Mutations in an antibody Fv modelled against a Roadblock/LAMTOR2 domain-containing protein

A tyrosine ends the target chain shown here, and it lies near the chain's first residues in the site that the Fv covers. The target is a Roadblock/LAMTOR2 domain-containing protein from Eubacteriales. All structures and binding effects described below are computed, and none is measured.

Target sequence: MIVSEEMKSVIKLITELDGYKCHGLVNYKKGVSALNEDSNPTDQSNFFPQQCTSIINTLFSSLKNLNGGTPNKLIVESSNMTMLIAIVNDTYFCGIGLEPNIDYQKASLALETLRKAIKLQY

Starting Fv: VH: EVQLVESGGGLVQPGGSLRLSCATSGFTFSELAMSWVRQPPGKALEWLGFINSKKYGETTEYSASVKGRFSISRDNSQSILYLQMNTLRAEDSATYYCARLKTFTGKLDYWGQGTSVTVSS VL: DIVMTQSPSSLAVSAGEKVTMSCKSSQSLFSKEFNQEALAWYQQKPGQSPKLLIYWADDRASGVPDRFTGSGSGTDFTLTINGVQAEDLAVYYCKQSYSLFTFGGGTKLELK

Predicted complex (target, then binder):
Amino acid sequence: MIVSEEMKSVIKLITELDGYKCHGLVNYKKGVSALNEDSNPTDQSNFFPQQCTSIINTLFSSLKNLNGGTPNKLIVESSNMTMLIAIVNDTYFCGIGLEPNIDYQKASLALETLRKAIKLQY
Amino acid sequence: EVQLVESGGGLVQPGGSLRLSCATSGFTFSELAMSWVRQPPGKALEWLGFINSKKYGETTEYSASVKGRFSISRDNSQSILYLQMNTLRAEDSATYYCARLKTFTGKLDYWGQGTSVTVSS
Amino acid sequence: DIVMTQSPSSLAVSAGEKVTMSCKSSQSLFSKEFNQEALAWYQQKPGQSPKLLIYWADDRASGVPDRFTGSGSGTDFTLTINGVQAEDLAVYYCKQSYSLFTFGGGTKLELK
């Protein structure tokens, strides 16, 4: 499928990041992945669509209560991972899971490249 | 506002050639794929082919019904999509639409108004 | 080549009624790469160009009213209109995007 080849070229920028663990595109209205597991190099590194959807929906709710607008990007640094999430539109978010202590600028650029490609081509 | 406007339709004899144009505005034309679709009078839509964006090499794909006779090209500096139709037959009589293609989903999200082509003696 | 079959070819209903129409493909449209059914629905009102309604079998395009619902998987897909309105008079086409593109033959919706 020609559609899948173009998506794979964008995903390559992400999967070649140092410390790469996983990535995803999630329909957060349904809480399901919009990319199959074959776009992740390891089966155990799946981007957790249900859990991330729950976090994102809570963030929408919390920011509304604080008059903080709508979420645009989420960065989570934990002892075992760095997770970057970008809101694409009212239906989708995309994200990258990485090892801790990564090149944040390079990872953020890769995330923005994915977000732009999804906005443009999806 | 995204706009697509087809032109160049008309009457042509069997075996003849015709070039259709699709003028576009309201988006960065070179970044998106484009498609041609036709509809014979009173009949169903028929997909004809697409041309990819500049980033993806402007590669083309065609339906079996027109492959070898039709070719799709684009002028990114003028934001114009083209359909060259050769060796025309009566069954090529239709309204021809251009449409913008989102290649990650396969959706045709904006369509022009169409231009009419009649192949007749 | 993937064959797309729509049924019925036409139907007539009263305003406010629920309408369903069928689209069947000659092979599965499930894309493992996208975890999605490569099926879209288009609406063509009389004298107008087609308009995208649904993509990935059940995702509404921007600006499409909630009364339009897509469903199905594999080879069997359904478009449902909950509470048909006068402006829904149109021909509805399904289209596969699994291997290039193929439109179905259309279902014409008429109001009584």

Numbering runs sequentially along each chain. Residues marked VH or VL belong to the binder, and unmarked ones to the target. Initially, CDR-H3 lies against K119 to Y122, CDR-H2 meets I2 and E6, CDR-L1 covers the N-terminal residues along with L35 and N36, and CDR-L2 reaches K30, Y92 and Y122. Each candidate is built from and compared with the reference, the best design so far.

(1) VH F104->R/VL F34->P/VL D58->P replaces three contact residues. VH F104 rests against E6, M7, A117, I118, Q121 and Y122, VL F34 covers M1, V3, S4, M7 and L35, and VL D58 forms a salt bridge with K30. The combination is predicted to be severely damaging and is discarded. No reliable binding arrangement emerges. Charge in a largely nonpolar spot, lost aromatic packing and proline-constrained loops could all contribute.

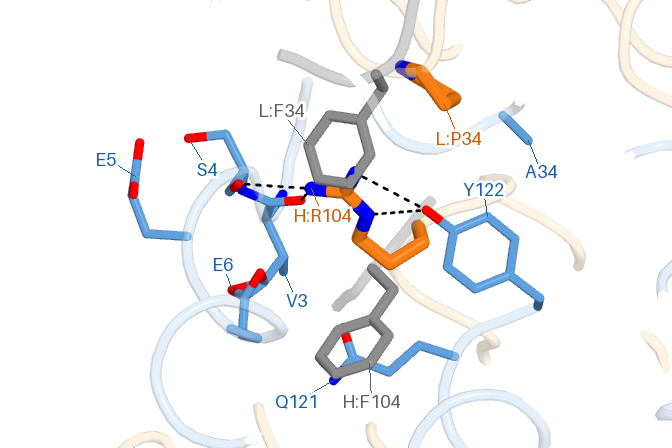
VH F104->R and VL F34->P are shown near V3, S4, E6, Q121 and Y122, with old side chains gray, new ones orange and target residues blue. Dashes in these pictures mark polar contacts in a single prediction; the text counts only contacts that most of the models share.

(2) In VH Y56->F/VL D58->F, the outgoing tyrosine lies against E6 and the aspartate pairs with K30. The change is predicted to be neutral, so the reference stands. VH F56 keeps the E6 contact, while VL F58 only grazes K30. Neither the hydroxyl nor the salt bridge seems essential here.

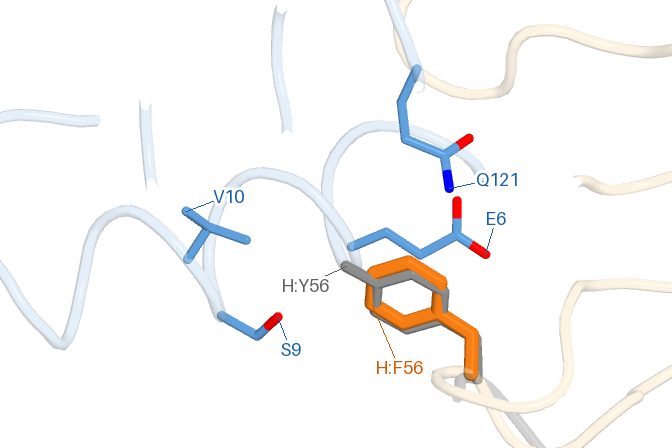
VH Y56->F is shown with E6, S9, V10 and Q121.

(3) VH F50->L/VH Y56->H alters two CDR-H2 rings, which touch I2 and E6 respectively. The pair is predicted to be tolerated, without benefit, and is not kept. VH L50 still meets I2, and VH H56 adds a hydrogen bond to E6. An aliphatic side chain apparently serves as well as a ring against I2.

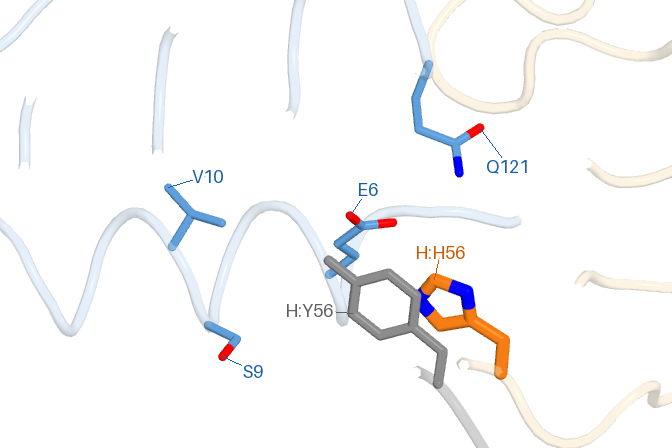
VH Y56->H is shown with E6, S9, V10 and Q121.

(4) VH F104->V acts alone on the CDR-H3 ring that reaches E6, M7, A117 and I118 and contacts Q121 and Y122. It is predicted to strengthen binding and becomes the reference. Valine keeps the backbone hydrogen bond to Q121 and the packing on Q121 and Y122, giving up the other four contacts. VH E31 gains a salt bridge with K116. The smaller side chain may let the loop settle without wedging a ring between the target's terminal helices.

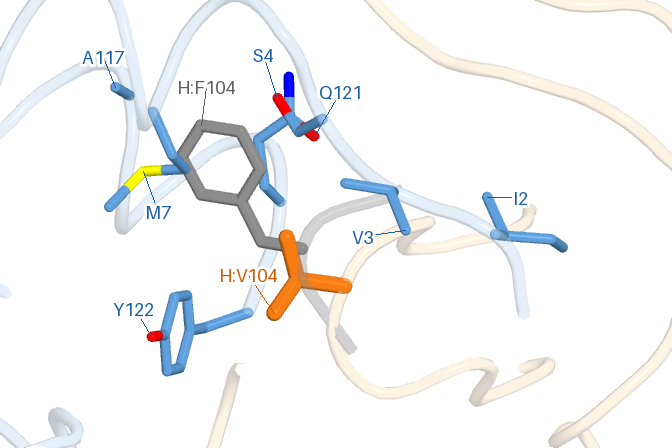
VH F104->V is shown among I2, V3, M7, A117, Q121 and Y122.

(5) VL Q36->S/VL W56->F/VL Y98->W changes all three light-chain CDRs. VL Q36 has no persistent target contact, VL W56 lies against Y122, and VL Y98 shares a backbone hydrogen bond with M1. The result is a predicted gain, and all three carry forward. VL F56 touches both M1 and Y122, VL W98 keeps the backbone bond, and VL S36 stays out of contact. VH T103 also gains hydrogen bonds to the I2 backbone. A closer fit around the N-terminus is plausible, though no single mutation can be credited.

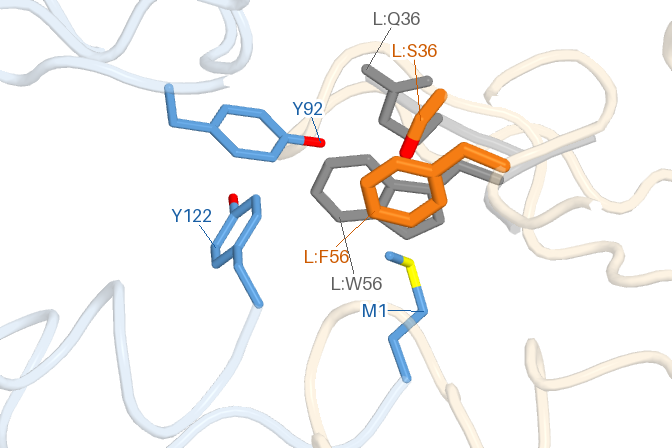
VL W56->F and VL Q36->S are shown with M1, Y92 and Y122.

(6) VH L32->E/VH Y56->I/VL N35->Q affects the rim of the site. VH L32 rests on L120, VH Y56 now touches S4 and hydrogen-bonds to E6 and Q121, and VL N35 bonds to the S33 backbone. This candidate is predicted to weaken binding and is dropped. All three replacements make only marginal contact. Glutamate probably suits the nonpolar L120 poorly, and isoleucine has no side-chain group for hydrogen bonding.

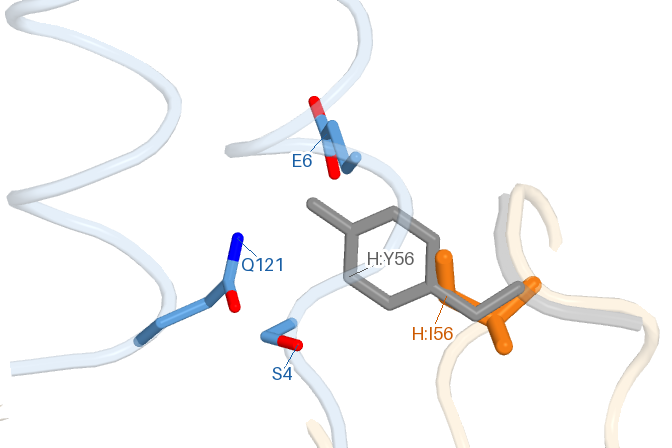
VH Y56->I is shown with S4, E6 and Q121.

(7) VH V104->F restores the original ring in place of a valine that touches V3, Q121 and Y122. A large predicted loss follows, and valine stays. Phenylalanine again reaches E6, M7 and A117, but VH T103 loses its backbone pairing with I2, and VH Y56 no longer packs against S4 or Q121. As in candidate 4, the ring's wider reach seems to cost more than it contributes.

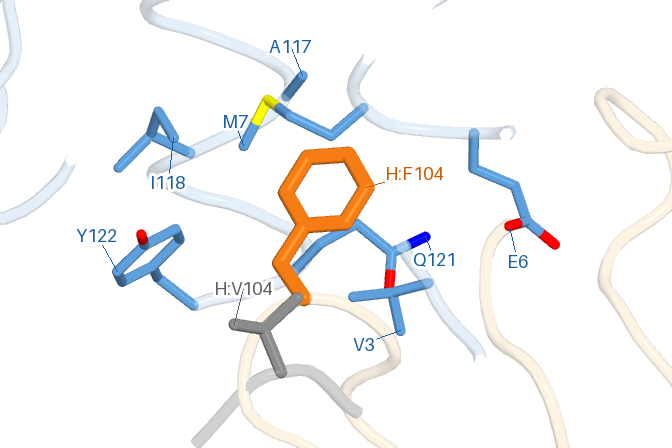
VH V104->F is shown among V3, E6, M7, A117, Q121 and Y122.

(8) VH T105->I/VL E33->F/VL W98->L replaces three residues that bond to the target backbone: VH T105 at Q121 and Y122, VL E33 at N36, and VL W98 at M1. The set is predicted to be strongly deleterious and is not retained. VH I105 touches Y122 without the hydrogen bonds, VL L98 scarcely meets M1, and VH T103 loses its bonds to I2 and Q121. VL F33 keeps the N36 bond and adds packing on M7, K8 and L35, which apparently cannot offset the disruption at both termini.

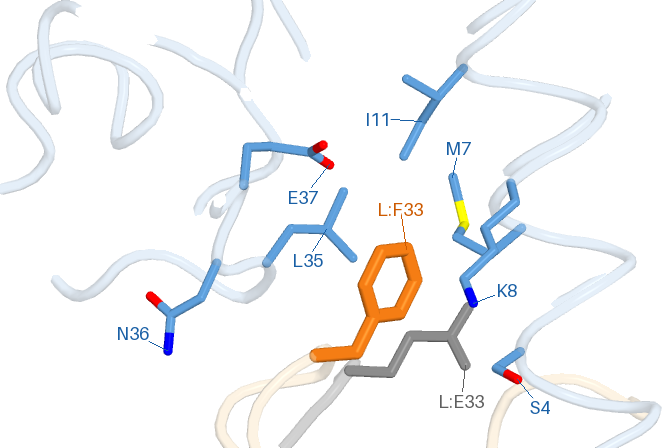
VL E33->F is shown with M7, K8, L35 and N36.

(9) In VH Y56->Q/VL D59->P, the tyrosine contacts S4, E6 and Q121, and the aspartate forms a salt bridge with K30. Together the mutations are predicted to boost binding, and both enter the reference. VH Q56 hydrogen-bonds to the E5 backbone, and VL P59 rests on T91. VL Y55 gains a bond to N89, while VH T103 trades its backbone pairings with I2 and Q121 for another bond to Q121. Proline may steady CDR-L2, but these mixed changes do not clearly explain the gain.

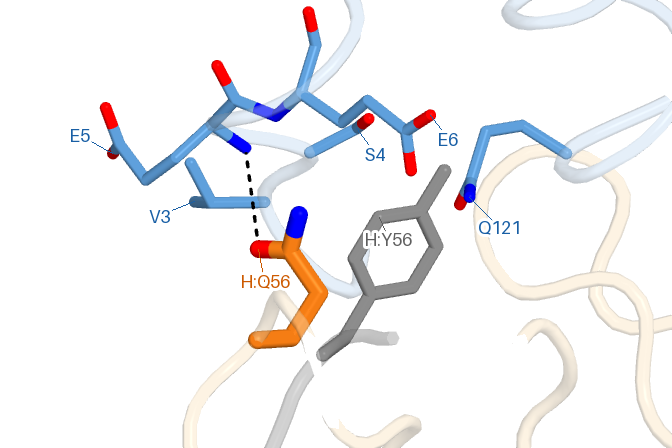
VH Y56->Q is shown with S4, E5, E6 and Q121.

(10) VH Q56->Y/VH T105->S/VL E33->F changes the residues bonded to the backbones of E5, Q121 and N36 respectively, with VH T105 also lying against Y122. It is predicted to diminish binding sharply, and the reference is unchanged. The complex cannot be modelled with confidence, so contacts offer no explanation. The candidate resembles candidate 8 in altering both VH T105 and VL E33.

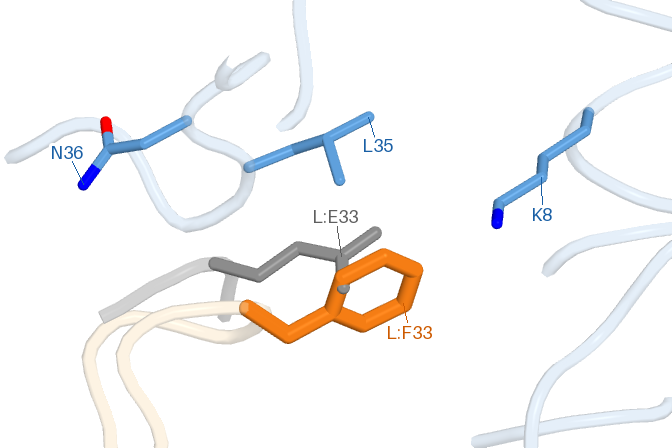
VL E33->F is shown with K8, L35 and N36, with the variant laid onto the earlier design's pose.

(11) VH L101->Y/VL E33->H/VL F56->V combines a position with no lasting target contact, the backbone partner of N36, and the ring touching M1 and Y122. The outcome is a large predicted loss, and none is kept. VH Y101 remains out of contact, and VL H33 adds L35 packing and a further bond to N36. VL V56 merely brushes Y92, and VH F50 and VH T103 lose I2. Valine may be too short to span the two termini.

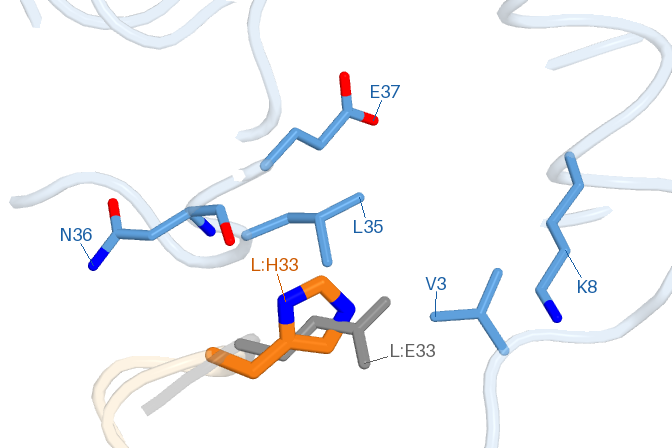
VL E33->H is shown with V3, K8, L35, N36 and E37.

(12) VH T103->S/VL Y55->D shortens two side chains. VH T103 touches I2 and bonds to Q121, while the framework residue VL Y55 bonds to N89 and rests on Y92. The pair is predicted to be highly damaging and is set aside. VH S103 makes only faint contact with M1 and Q121, and VL D55 has no stable partner. The threonine methyl and the tyrosine ring both probably supply useful packing, though their effects are not separated.

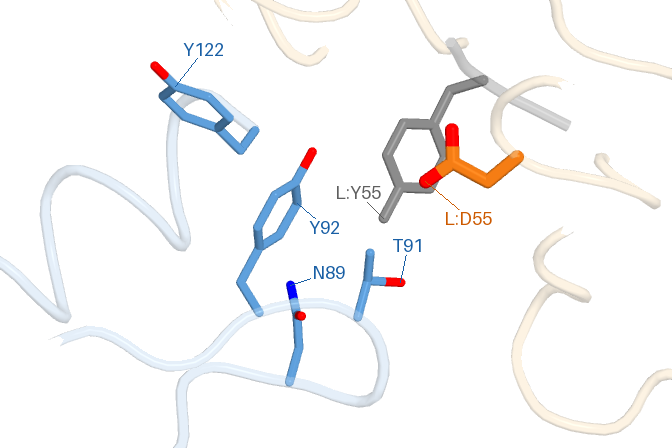
VL Y55->D is shown with N89, T91, Y92 and Y122.

(13) VH V104->I/VH T105->I/VL E33->H alters two neighbours that pair with the Q121 backbone and touch Y122, plus the partner of N36. Binding is predicted to weaken greatly, so the reference holds. VH I104 extends to S4 and M7, and VL H33 again reaches L35. However, VH I105 loses the Q121 pairing and VL F56 loses Y122. Extra bulk in CDR-H3 may again crowd the site.

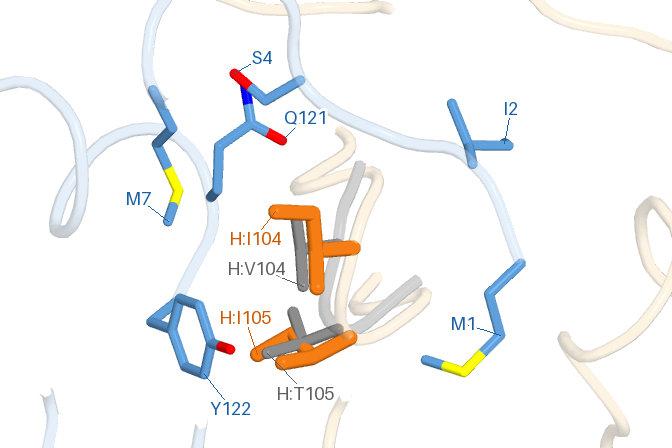
VH V104->I and VH T105->I are shown with M1, S4, M7, Q121 and Y122.

(14) VH K107->L replaces a lysine that lies against Y122 and hydrogen-bonds to its backbone. This single mutation is predicted to be strongly deleterious, and lysine is retained. Leucine hardly touches Y122, and the VL Y55 bond to N89 and VL W98 packing on M1 disappear. The lysine's amine probably anchors the end of the chain, where the modelled target would present a carboxylate.

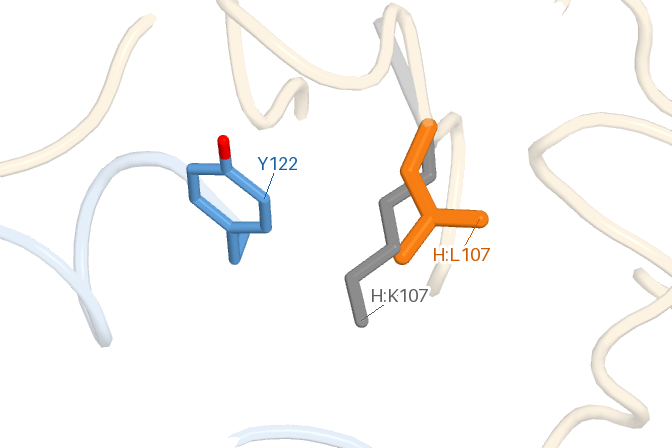
VH K107->L is shown beside Y122.

Candidate 9 is the best design overall and is predicted to bind far better than the start. It carries VH Y56->Q/VH F104->V/VL Q36->S/VL W56->F/VL D59->P/VL Y98->W.

Final Fv: VH: EVQLVESGGGLVQPGGSLRLSCATSGFTFSELAMSWVRQPPGKALEWLGFINSKKQGETTEYSASVKGRFSISRDNSQSILYLQMNTLRAEDSATYYCARLKTVTGKLDYWGQGTSVTVSS VL: DIVMTQSPSSLAVSAGEKVTMSCKSSQSLFSKEFNSEALAWYQQKPGQSPKLLIYFADPRASGVPDRFTGSGSGTDFTLTINGVQAEDLAVYYCKQSWSLFTFGGGTKLELK

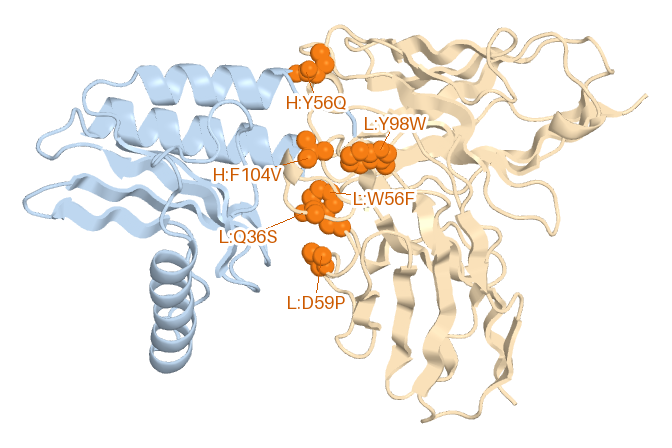
The final complex is shown with the target pale blue, the binder pale orange and side chains that differ from the start as orange spheres.

The predictions favor a binder that holds both ends of the target chain. At Q121 and Y122, single mutations support a compact valine at VH 104 and a hydrogen-bonding lysine at VH 107. Evidence from combined mutations favors threonines at VH 103 and VH 105, phenylalanine at VL 56 between M1 and Y122, and aromatics at VL 34 and VL 98 against M1. Around the rim, it favors VH L32 on L120, VL Y55 on N89 and Y92, and VH Q56 together with VL P59. Individual salt bridges to K30 appear dispensable.

The predictions most clearly disfavor phenylalanine at VH 104 and leucine at VH 107. Every candidate with a ring at VL 33 or a replacement for VH T105 also shows a large predicted loss, although neither change is tested alone. Added nonpolar contact appears a poor trade when it disturbs the hydrogen bonds at the target's C-terminus.